Scientist: The surface this nanobody covers is mostly helical, with exposed hydrophobic side chains beside a short loop. It belongs to the phage XkdN-like tail assembly chaperone protein, TAC, from Paenibacillus aquistagni.

The target sequence is: MNRDPRLTLADLVAKKLQKQEKKRKTKDYFVPSLEGNVLIEQPEEAIVLKSMDMMGDGNLTSIVAAYDYLIYNSIAVFRDPELHKEYEIIDPIDIVSALLELNERFQIGEAITKMSGIEDLGNDVKN

The starting nanobody is: DVQLVESGGGLVQPGGSLRLSCAASESDLSIYPIAWYRQGPGEQRELVAVIATDSGTLYADSVKGRFTISRDNAKNMVYLLMSNLRPEDTAVYYCNRLLKGPWGQGTQVTVSS

Backbone model:
Amino acid sequence: MNRDPRLTLADLVAKKLQKQEKKRKTKDYFVPSLEGNVLIEQPEEAIVLKSMDMMGDGNLTSIVAAYDYLIYNSIAVFRDPELHKEYEIIDPIDIVSALLELNERFQIGEAITKMSGIEDLGNDVKN
Amino acid sequence: DVQLVESGGGLVQPGGSLRLSCAASESDLSIYPIAWYRQGPGEQRELVAVIATDSGTLYADSVKGRFTISRDNAKNMVYLLMSNLRPEDTAVYYCNRLLKGPWGQGTQVTVSS
């Protein structure tokens, strides 16, 4: 008999409902240039992985683009079409640079990656 | 994995300056964005400055205007020049590839009169 029983198909199917009910983490984040809070919602894993791929060449433009992508997909009010209309945004991602200072974009992007557990990944992988 | 070693910390008076160094033993730093982080007593590690592969830089608001990150690709070094130091800058400073590990031992900076 195994010490740790192997998961069955039925066990994994049962987990589907549990995962569908799992709530995303959220965090209020004060943005000085906007003089108010935005609600950050933990992004899907695919969004985080895409952002890491975007920054892969390591130049500043790519890093900032990756953080803008994370921010856009983590702050629901930034995705509101009426906001884009008022700011005359053509490419939706440009709402991020229209609303936030460069330092804020980087700091918020870092906060989002921390919520997603990316910052700790390097230390754990070493072991 | 890139292994980075921090040096240059020490005890300094408020208003003083230090230059921290970040060296790699086995990797060319010029192909990675490099960041300095710091961690004060009982605090979470926070980002201080980034230098990208194209030498673009970004700073945390708390250090902007006082700290300068730079890269010397010929020496395979990244530096953090810290000026006008304040007691709240007291921390262990780490360099690393942006959002990557492993973390080194760090270098202690203590700002005290």

How do they meet?

Colleague: The structures and binding effects here are all computed, not measured. Numbering runs sequentially along each chain, without an antibody scheme. The binder's CDR2 lies against the target's loop at Asp57 to Asn59. Binder Leu47, Val50, Leu58 and Leu98 gather around target Phe106, while Leu99 in CDR3 reaches target Tyr67 and Thr113.

Scientist: In the first step, how would mutating the binder's Val50 to Ala and Leu98 to Glu change the interaction?

Colleague: It would weaken it greatly, by prediction, so the start remains the running best. Val50 in CDR2 and Leu98 in CDR3 both rest on target Phe106, and Leu98 also meets target Ile63. The variant cannot be placed reliably. Shrinking one hydrophobic side chain and charging another could each spoil that patch.

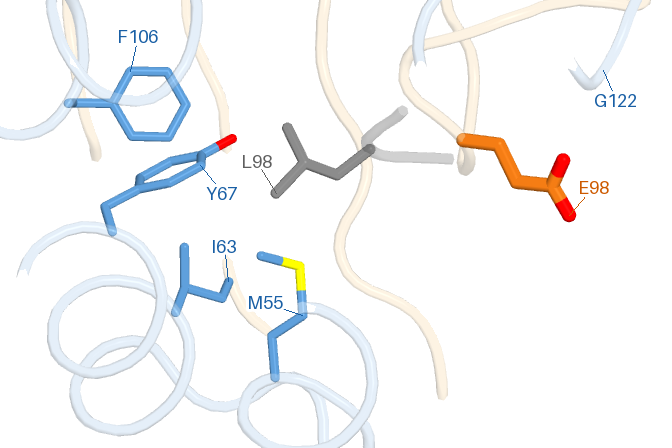
Leu98 to Glu, overlaid on the earlier pose near target Ile63 and Phe106, with the old side chain gray, the new one orange and target residues blue. Throughout, dashed lines are the polar contacts of just the one model drawn; the description keeps to bonds found in a majority of the models.

Scientist: Following Ala52 to Thr, how does the binder compare with the running best?

Colleague: It is predicted to bind far worse, so alanine stays. Ala52 in CDR2 tucks its methyl group against target Asn59 and Leu60. Threonine yields no dependable structure, but I suspect its branched side chain needs more room.

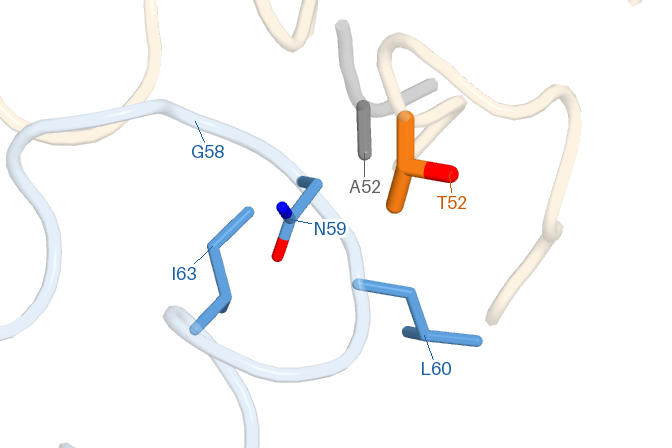
Ala52 to Thr, beside target Gly58, Asn59, Leu60 and Ile63.

Scientist: Is Thr53 to His likely to harm binding?

Colleague: Yes, severe harm is predicted, and threonine is kept. Thr53 in CDR2 hydrogen-bonds to the backbone of target Asp57 and Gly58, and its own backbone pairs with that glycine. How the variant sits is uncertain, though a bulky ring probably cannot reproduce this close fit.

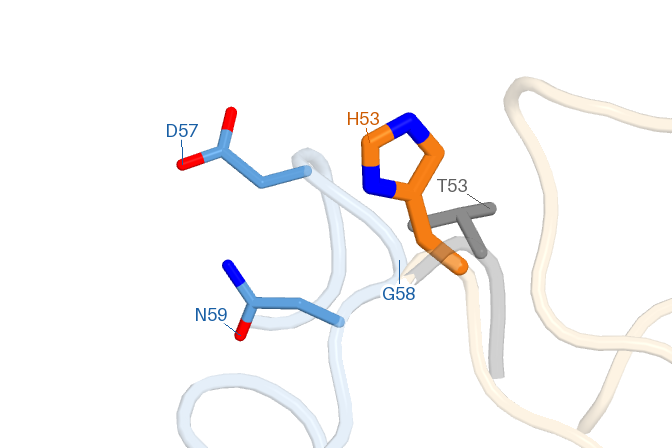
Thr53 to His, beside target Asp57, Gly58 and Asn59.

Scientist: Is the effect of Gly56 to Ala on affinity positive, negative or null?

Colleague: Essentially null in the prediction, so glycine stays. This CDR2 position goes from grazing target Leu60 to resting against it. Elsewhere, binder Arg45 gains a salt bridge to target Glu110, and binder Pro102 leaves target Lys126, with no evident net benefit.

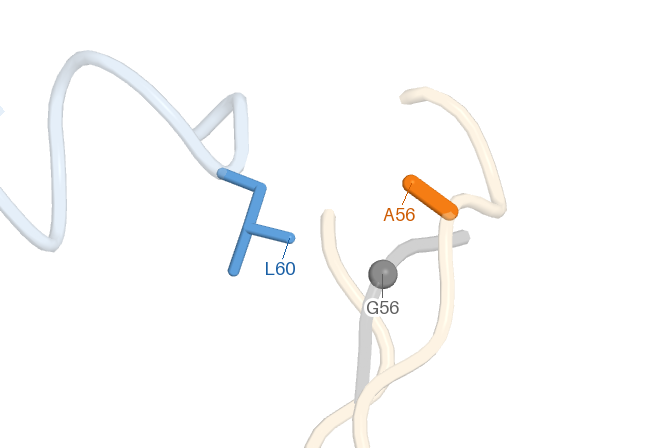
Gly56 to Ala, beside target Leu60.

Scientist: Tell me what Ala52 to Val does to affinity.

Colleague: It lowers predicted affinity sharply and is dropped. No trustworthy arrangement replaces alanine's fit against target Asn59 and Leu60. Valine has threonine's shape without the hydroxyl, which points to bulk rather than polarity as the trouble.

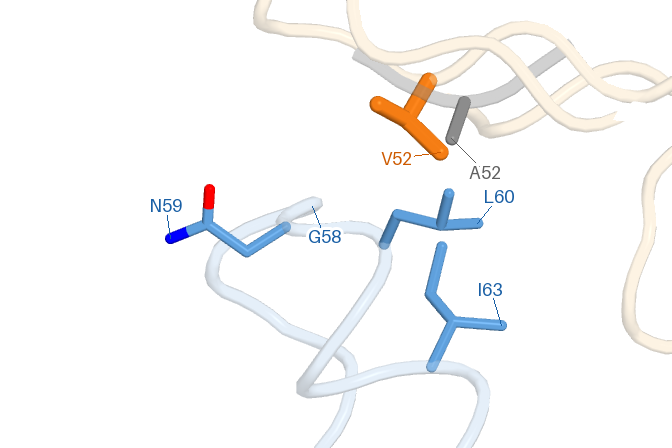
Ala52 to Val, with target Gly58, Asn59, Leu60 and Ile63.

Scientist: How would Lys100 to Gly change the interaction?

Colleague: It is predicted to strengthen it, giving a new running best. Lys100 in CDR3 only brushes target Met52, and glycine only brushes target Ile118. But the binder shifts: its Pro33 and Leu98 gain packing against target Met55, and its Gln44 hydrogen-bonds to target Tyr29, while its Pro102 loses target Lys126. Removing a long, charged side chain may let the rest settle better.

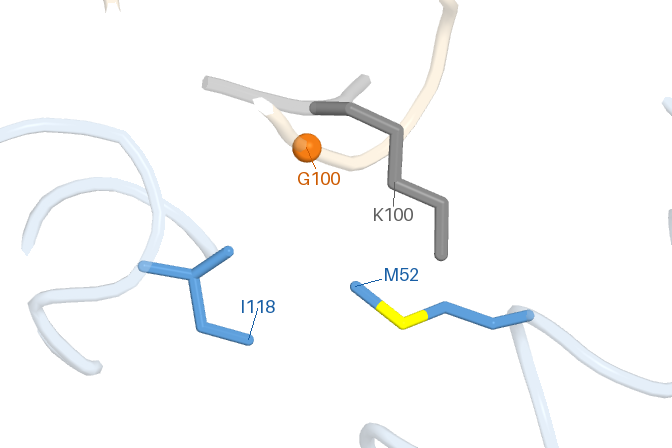
Lys100 to Gly, with the old binder overlaid on the new pose, near target Met52 and Ile118.

Scientist: Following Leu58 to Tyr and Gly100 to Gln, how does the binder compare?

Colleague: It is predicted to bind better, and both mutations carry forward. Leu58 in CDR2 lies against target Leu102 and Phe106. Tyrosine keeps the Phe106 contact and hydrogen-bonds to target Asn103 and Gln107, plausibly suiting a hydrophobic patch with a polar rim. Position 100 swaps a faint touch on target Ile118 for one on Met52. The binder shifts too, gaining backbone hydrogen bonds from its Arg45 and Leu47 to target Lys114 and Gln107 but losing the bond to target Tyr29. Neither mutation can take the credit alone.

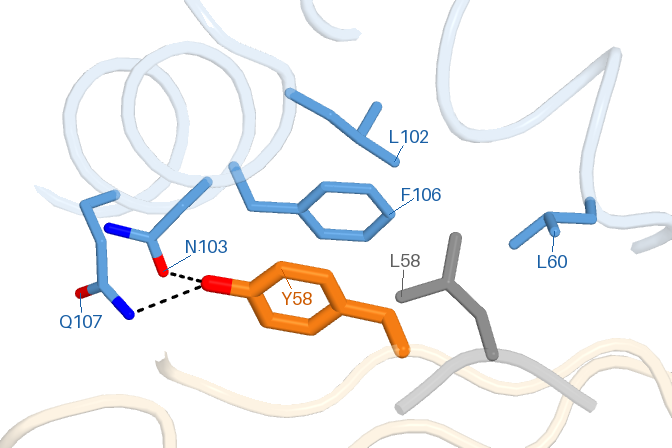
Leu58 to Tyr, among target Leu102, Asn103, Phe106 and Gln107.

Scientist: Are Tyr58 to Pro and Leu98 to Val likely to be harmful together?

Colleague: Yes, the predicted loss is large, and neither is kept. The variant has no reliable placement. Proline cannot supply tyrosine's hydrogen bonds to target Asn103 and Gln107 and may distort the backbone. Valine may fall short of target Met55, Ile63 and Tyr67, which leucine reaches. Either could be responsible.

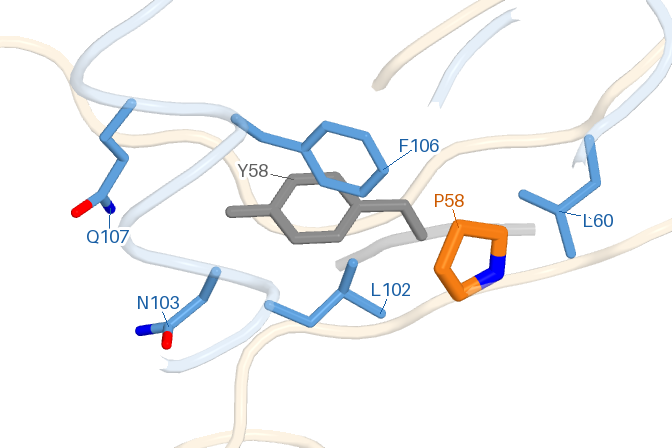
Tyr58 to Pro, with target Asn103, Phe106 and Gln107.

Scientist: Is the effect of Leu99 to Met positive, negative or null?

Colleague: Positive for predicted affinity, so Met99 joins the running best. Both side chains at this CDR3 position lie against target Met55, Tyr67 and Thr113, so the contacts don't explain the gain. Unbranched, flexible methionine may simply fit that surface more closely.

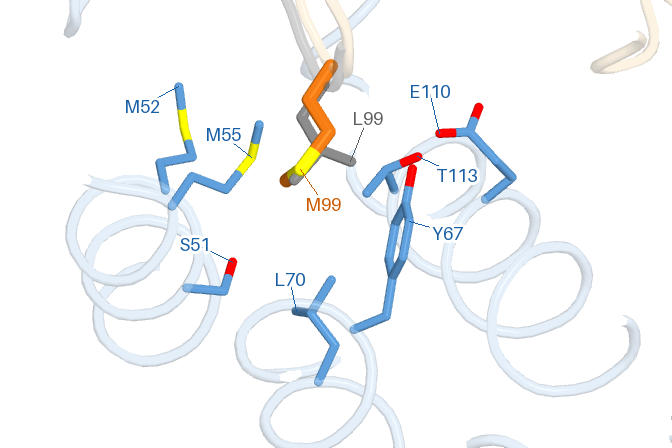
Leu99 to Met, among target Met52, Met55, Tyr67, Leu70 and Thr113.

Scientist: Tell me what Leu98 to Pro with Pro102 to His does to affinity.

Colleague: The pair raises computed affinity, and both are kept. Leucine's packing against target Met55, Ile63 and Tyr67 dwindles to light touches, while position 102, also in CDR3, goes from grazing target Gly122 to grazing Glu119. The binder repositions, bringing its Leu47 against target Asn103 and Gln107 and its Val50 against target Leu60, though CDR2 loses hydrogen bonds to the backbone of target Asn59 and Leu60. A reshaped CDR3 may improve packing elsewhere, but this step doesn't separate the mutations.

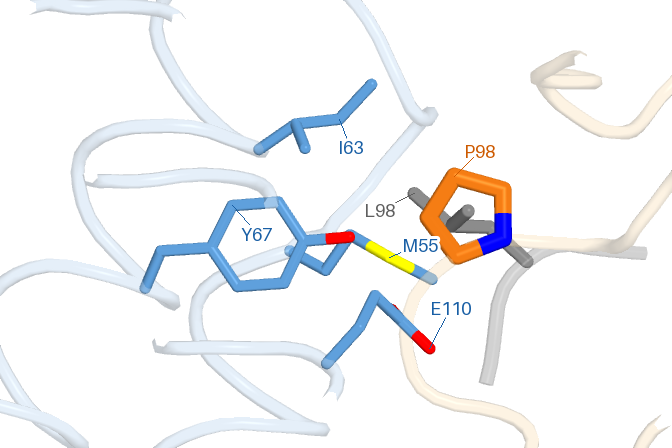
Leu98 to Pro, near target Met55, Ile63, Tyr67 and Glu110.

Scientist: How would Asn96 to Ala with Pro98 to Ile change the interaction?

Colleague: They would weaken the modelled interaction, so both are set aside. Asn96 in CDR3 hydrogen-bonds to target Glu110, whereas alanine holds no lasting contact. Isoleucine, like proline, only skims the target. The binder moves, and its Tyr37 picks up a bond to that glutamate, but the packing just gained by its Leu47 and Val50 disappears. Either mutation could account for the decline.

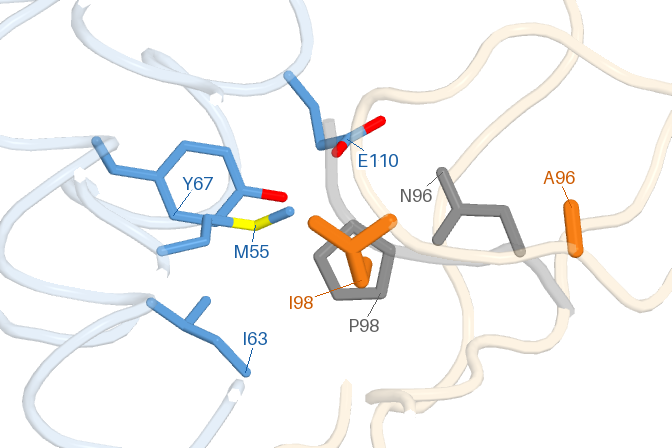
Pro98 to Ile and Asn96 to Ala, near target Met55, Tyr67 and Glu110.

Scientist: Following Ala52 to Tyr, how does the binder compare with the running best?

Colleague: It is expected to bind far worse, and alanine stays. The snug contact with target Asn59 and Leu60 gives way to no credible pose. As with threonine and valine, the likely cause is lack of space.

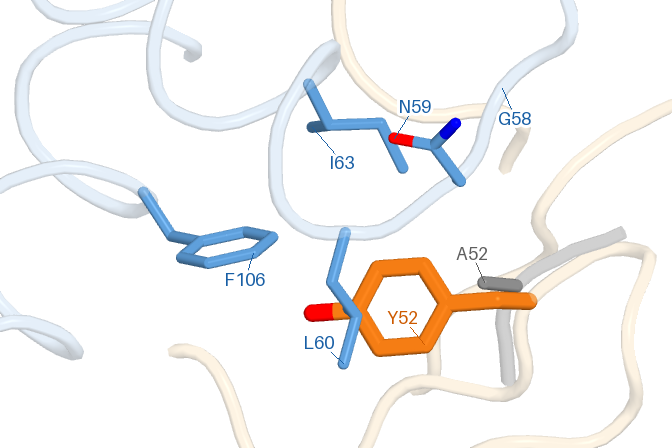
Ala52 to Tyr, overlaid on the earlier pose, near target Asn59, Leu60, Ile63 and Phe106.

Scientist: Is Gln100 to Gly likely to harm binding?

Colleague: No, it is predicted to be neutral, and the running best keeps glutamine. Glancing contacts with target Thr113 and Ile118 become glancing contacts with Ile118 and Glu119, and binder Trp103 loses target Lys114. The glutamine side chain seems to contribute little here.

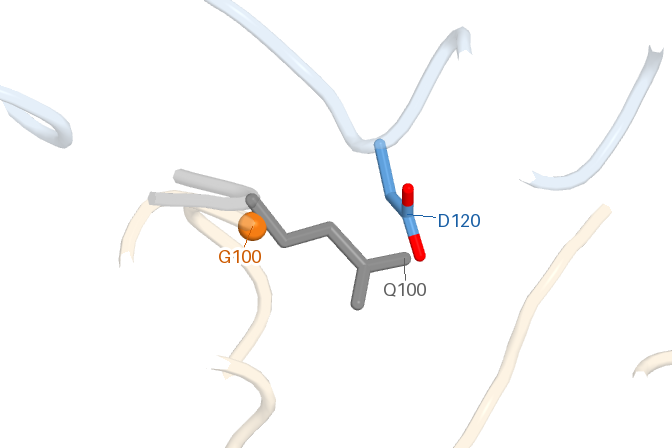
Gln100 to Gly, shown with target Asp120.

Scientist: Is the effect of Val50 to Ala alone positive, negative or null?

Colleague: Strongly negative for predicted binding, so valine remains. It presses against target Leu60 and Phe106, which alanine scarcely reaches. Binder Pro98 gains packing against target Met55 and Ile63, while binder Trp103 loses target Lys114. Removing two methyl groups probably leaves a hydrophobic gap that the new packing cannot offset.

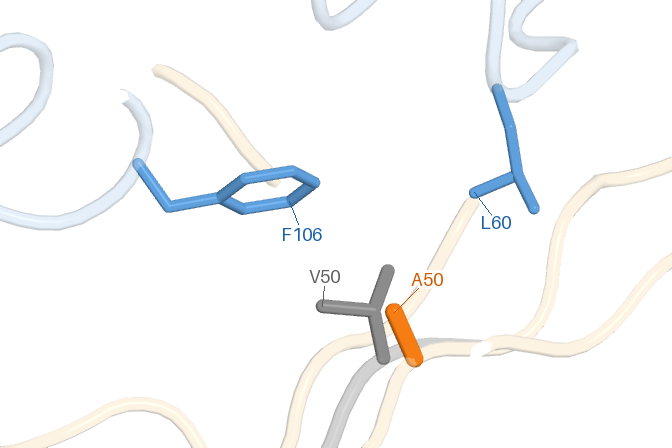
Val50 to Ala, beside target Leu60 and Phe106.

Scientist: Tell me what Pro98 to Glu does to affinity.

Colleague: It lowers computed affinity greatly and is dropped. Where proline makes only light contact, glutamate leans on target Tyr67 and hydrogen-bonds to it. Some packing appears elsewhere, though binder Leu47 loses target Asn103. The contacts alone don't explain so large a drop. Stripping water from a charge near target Met55 and Ile63 may cost more than the new bond repays.

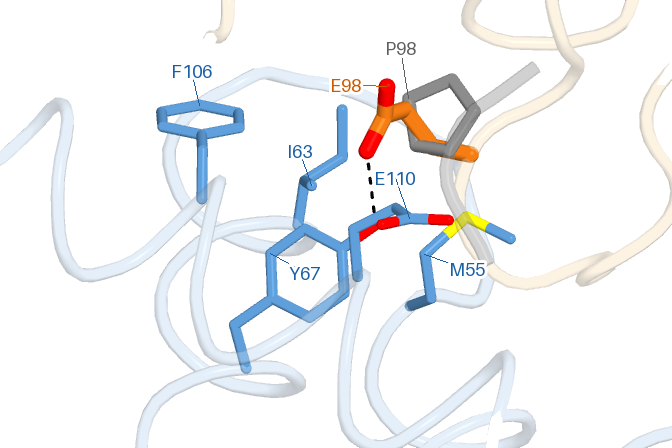
Pro98 to Glu, among target Met55, Ile63, Tyr67, Phe106 and Glu110.

Scientist: How would Gly56 to Ser change the interaction?

Colleague: It likely wouldn't, according to the prediction, and glycine stays. Both residues merely brush target Leu60. Together with the alanine result, this suggests a peripheral position that tolerates small side chains.

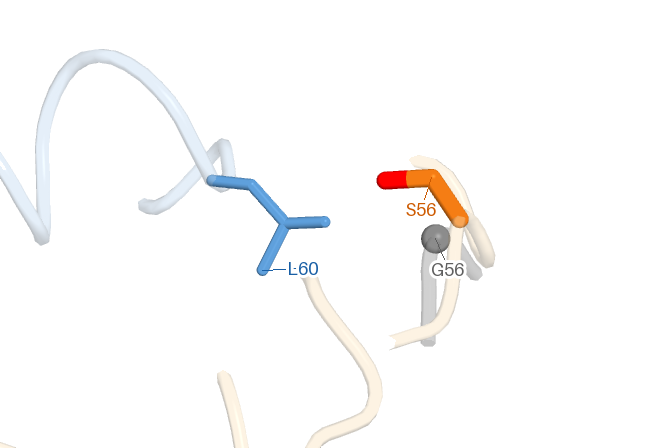
Gly56 to Ser, beside target Leu60.

Scientist: Following Gly56 to Ser together with Tyr58 to Leu, how does the binder compare?

Colleague: It is predicted to bind comparably, so the running best stands. Serine again skims target Leu60. Tyrosine at this stage contacts target Leu102 and Asn103 and hydrogen-bonds to the latter's backbone, whereas leucine nestles among target Leu60, Leu102 and Phe106. Hydrophobic packing apparently makes up for the polar contact.

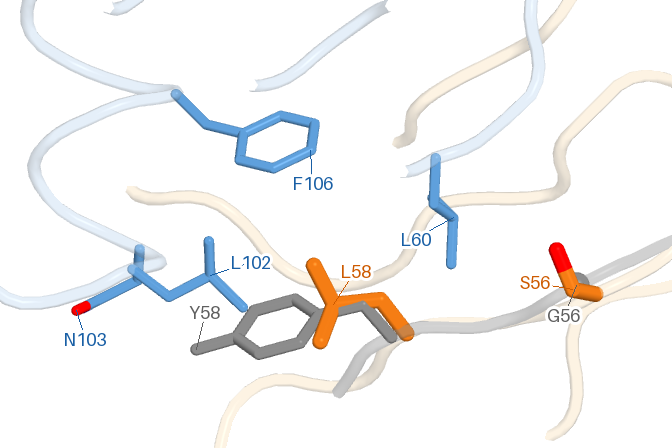
Tyr58 to Leu and Gly56 to Ser, with target Leu60, Leu102, Asn103 and Phe106.

Scientist: Is Thr53 to Ser likely to be harmful?

Colleague: No, the prediction is neutral, and threonine is retained. Serine preserves the hydrogen bonds to the backbone of target Asp57 and Gly58 and adds one to that of Asn59, while binder Met99 gains contact with target Ala66. Set beside histidine, this suggests that a small hydroxyl side chain matters and the methyl is dispensable.

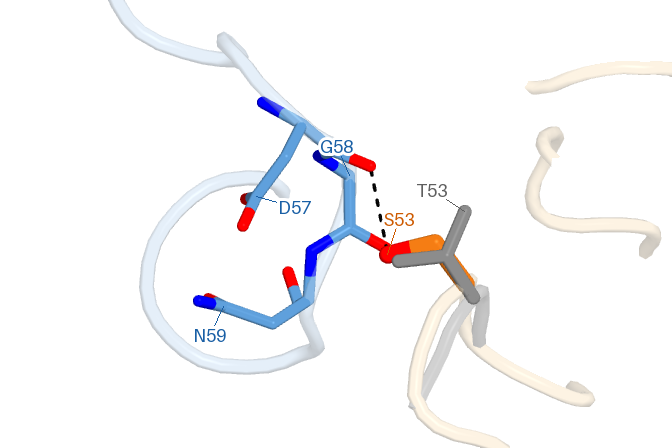
Thr53 to Ser, beside target Asp57, Gly58 and Asn59.

Scientist: Is the effect of Pro98 to Ala positive, negative or null?

Colleague: Negative for modelled affinity, so proline stays. Alanine settles against target Met55, which proline only grazes. The backbones of binder Met99 and Gly101 gain hydrogen bonds to target Tyr67 and Glu110, while binder Trp103 loses target Lys114. Those contacts don't readily explain the decline. Proline's value may lie in constraining the shape of CDR3.

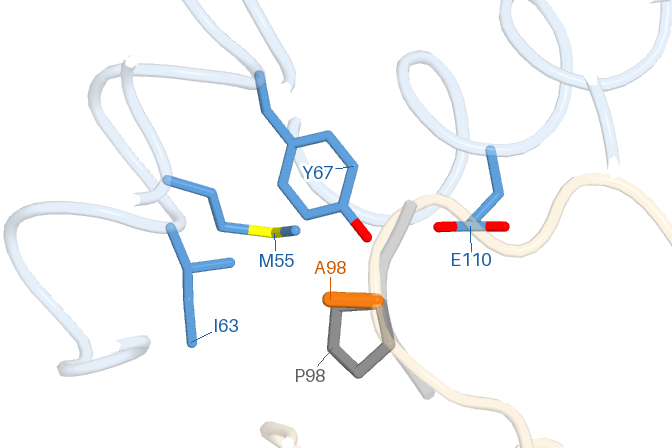
Pro98 to Ala, near target Met55, Ile63, Tyr67 and Glu110.

Scientist: Which design comes out best overall?

Colleague: The one carrying Leu58 to Tyr, Leu98 to Pro, Leu99 to Met, Lys100 to Gln and Pro102 to His. It is predicted to bind far better than the start, with a confidently modelled interface.

Its sequence is: DVQLVESGGGLVQPGGSLRLSCAASESDLSIYPIAWYRQGPGEQRELVAVIATDSGTYYADSVKGRFTISRDNAKNMVYLLMSNLRPEDTAVYYCNRPMQGHWGQGTQVTVSS

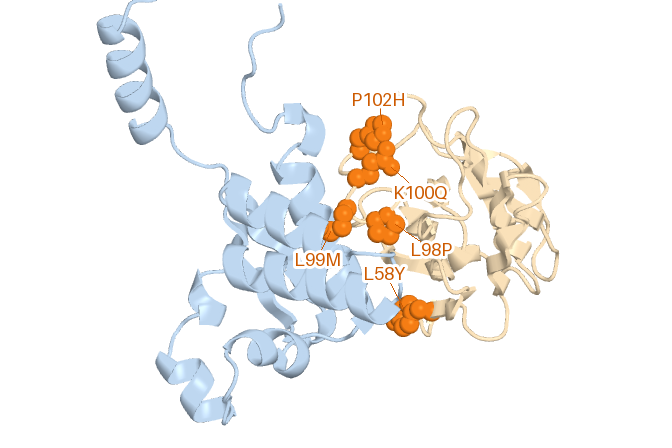
The whole final complex, with the target pale blue, the binder pale orange and side chains that differ from the start as orange spheres.

Scientist: So what does this target want from a binder?

Colleague: The predictions favor hydrophobic cover for its helices and a close fit to its loop. Binder Val50 spans target Leu60 and Phe106, with framework Leu47 alongside, and binder position 58 can be tyrosine or leucine. Flexible Met99 lies among target Ser51, Met52, Met55, Tyr67 and Leu70. At the target's loop, they favor tiny alanine at binder position 52, and threonine or serine at 53 to hydrogen-bond to the backbone.

In CDR3 they favor proline at 98, probably for its shape. Binder Asn96 hydrogen-bonds to target Glu110, with binder Tyr37 and Trp103 packed around that glutamate, though their separate contributions are untested. Binder position 56 accepts small residues, and 100 accepts glycine or glutamine.

The predictions argue against enlarging the binder's Ala52, putting histidine at 53, trimming Val50, placing glutamate at 98 or keeping lysine at 100. They also caution against choosing a mutation just because it adds contacts, since added contacts can come with weaker predicted binding.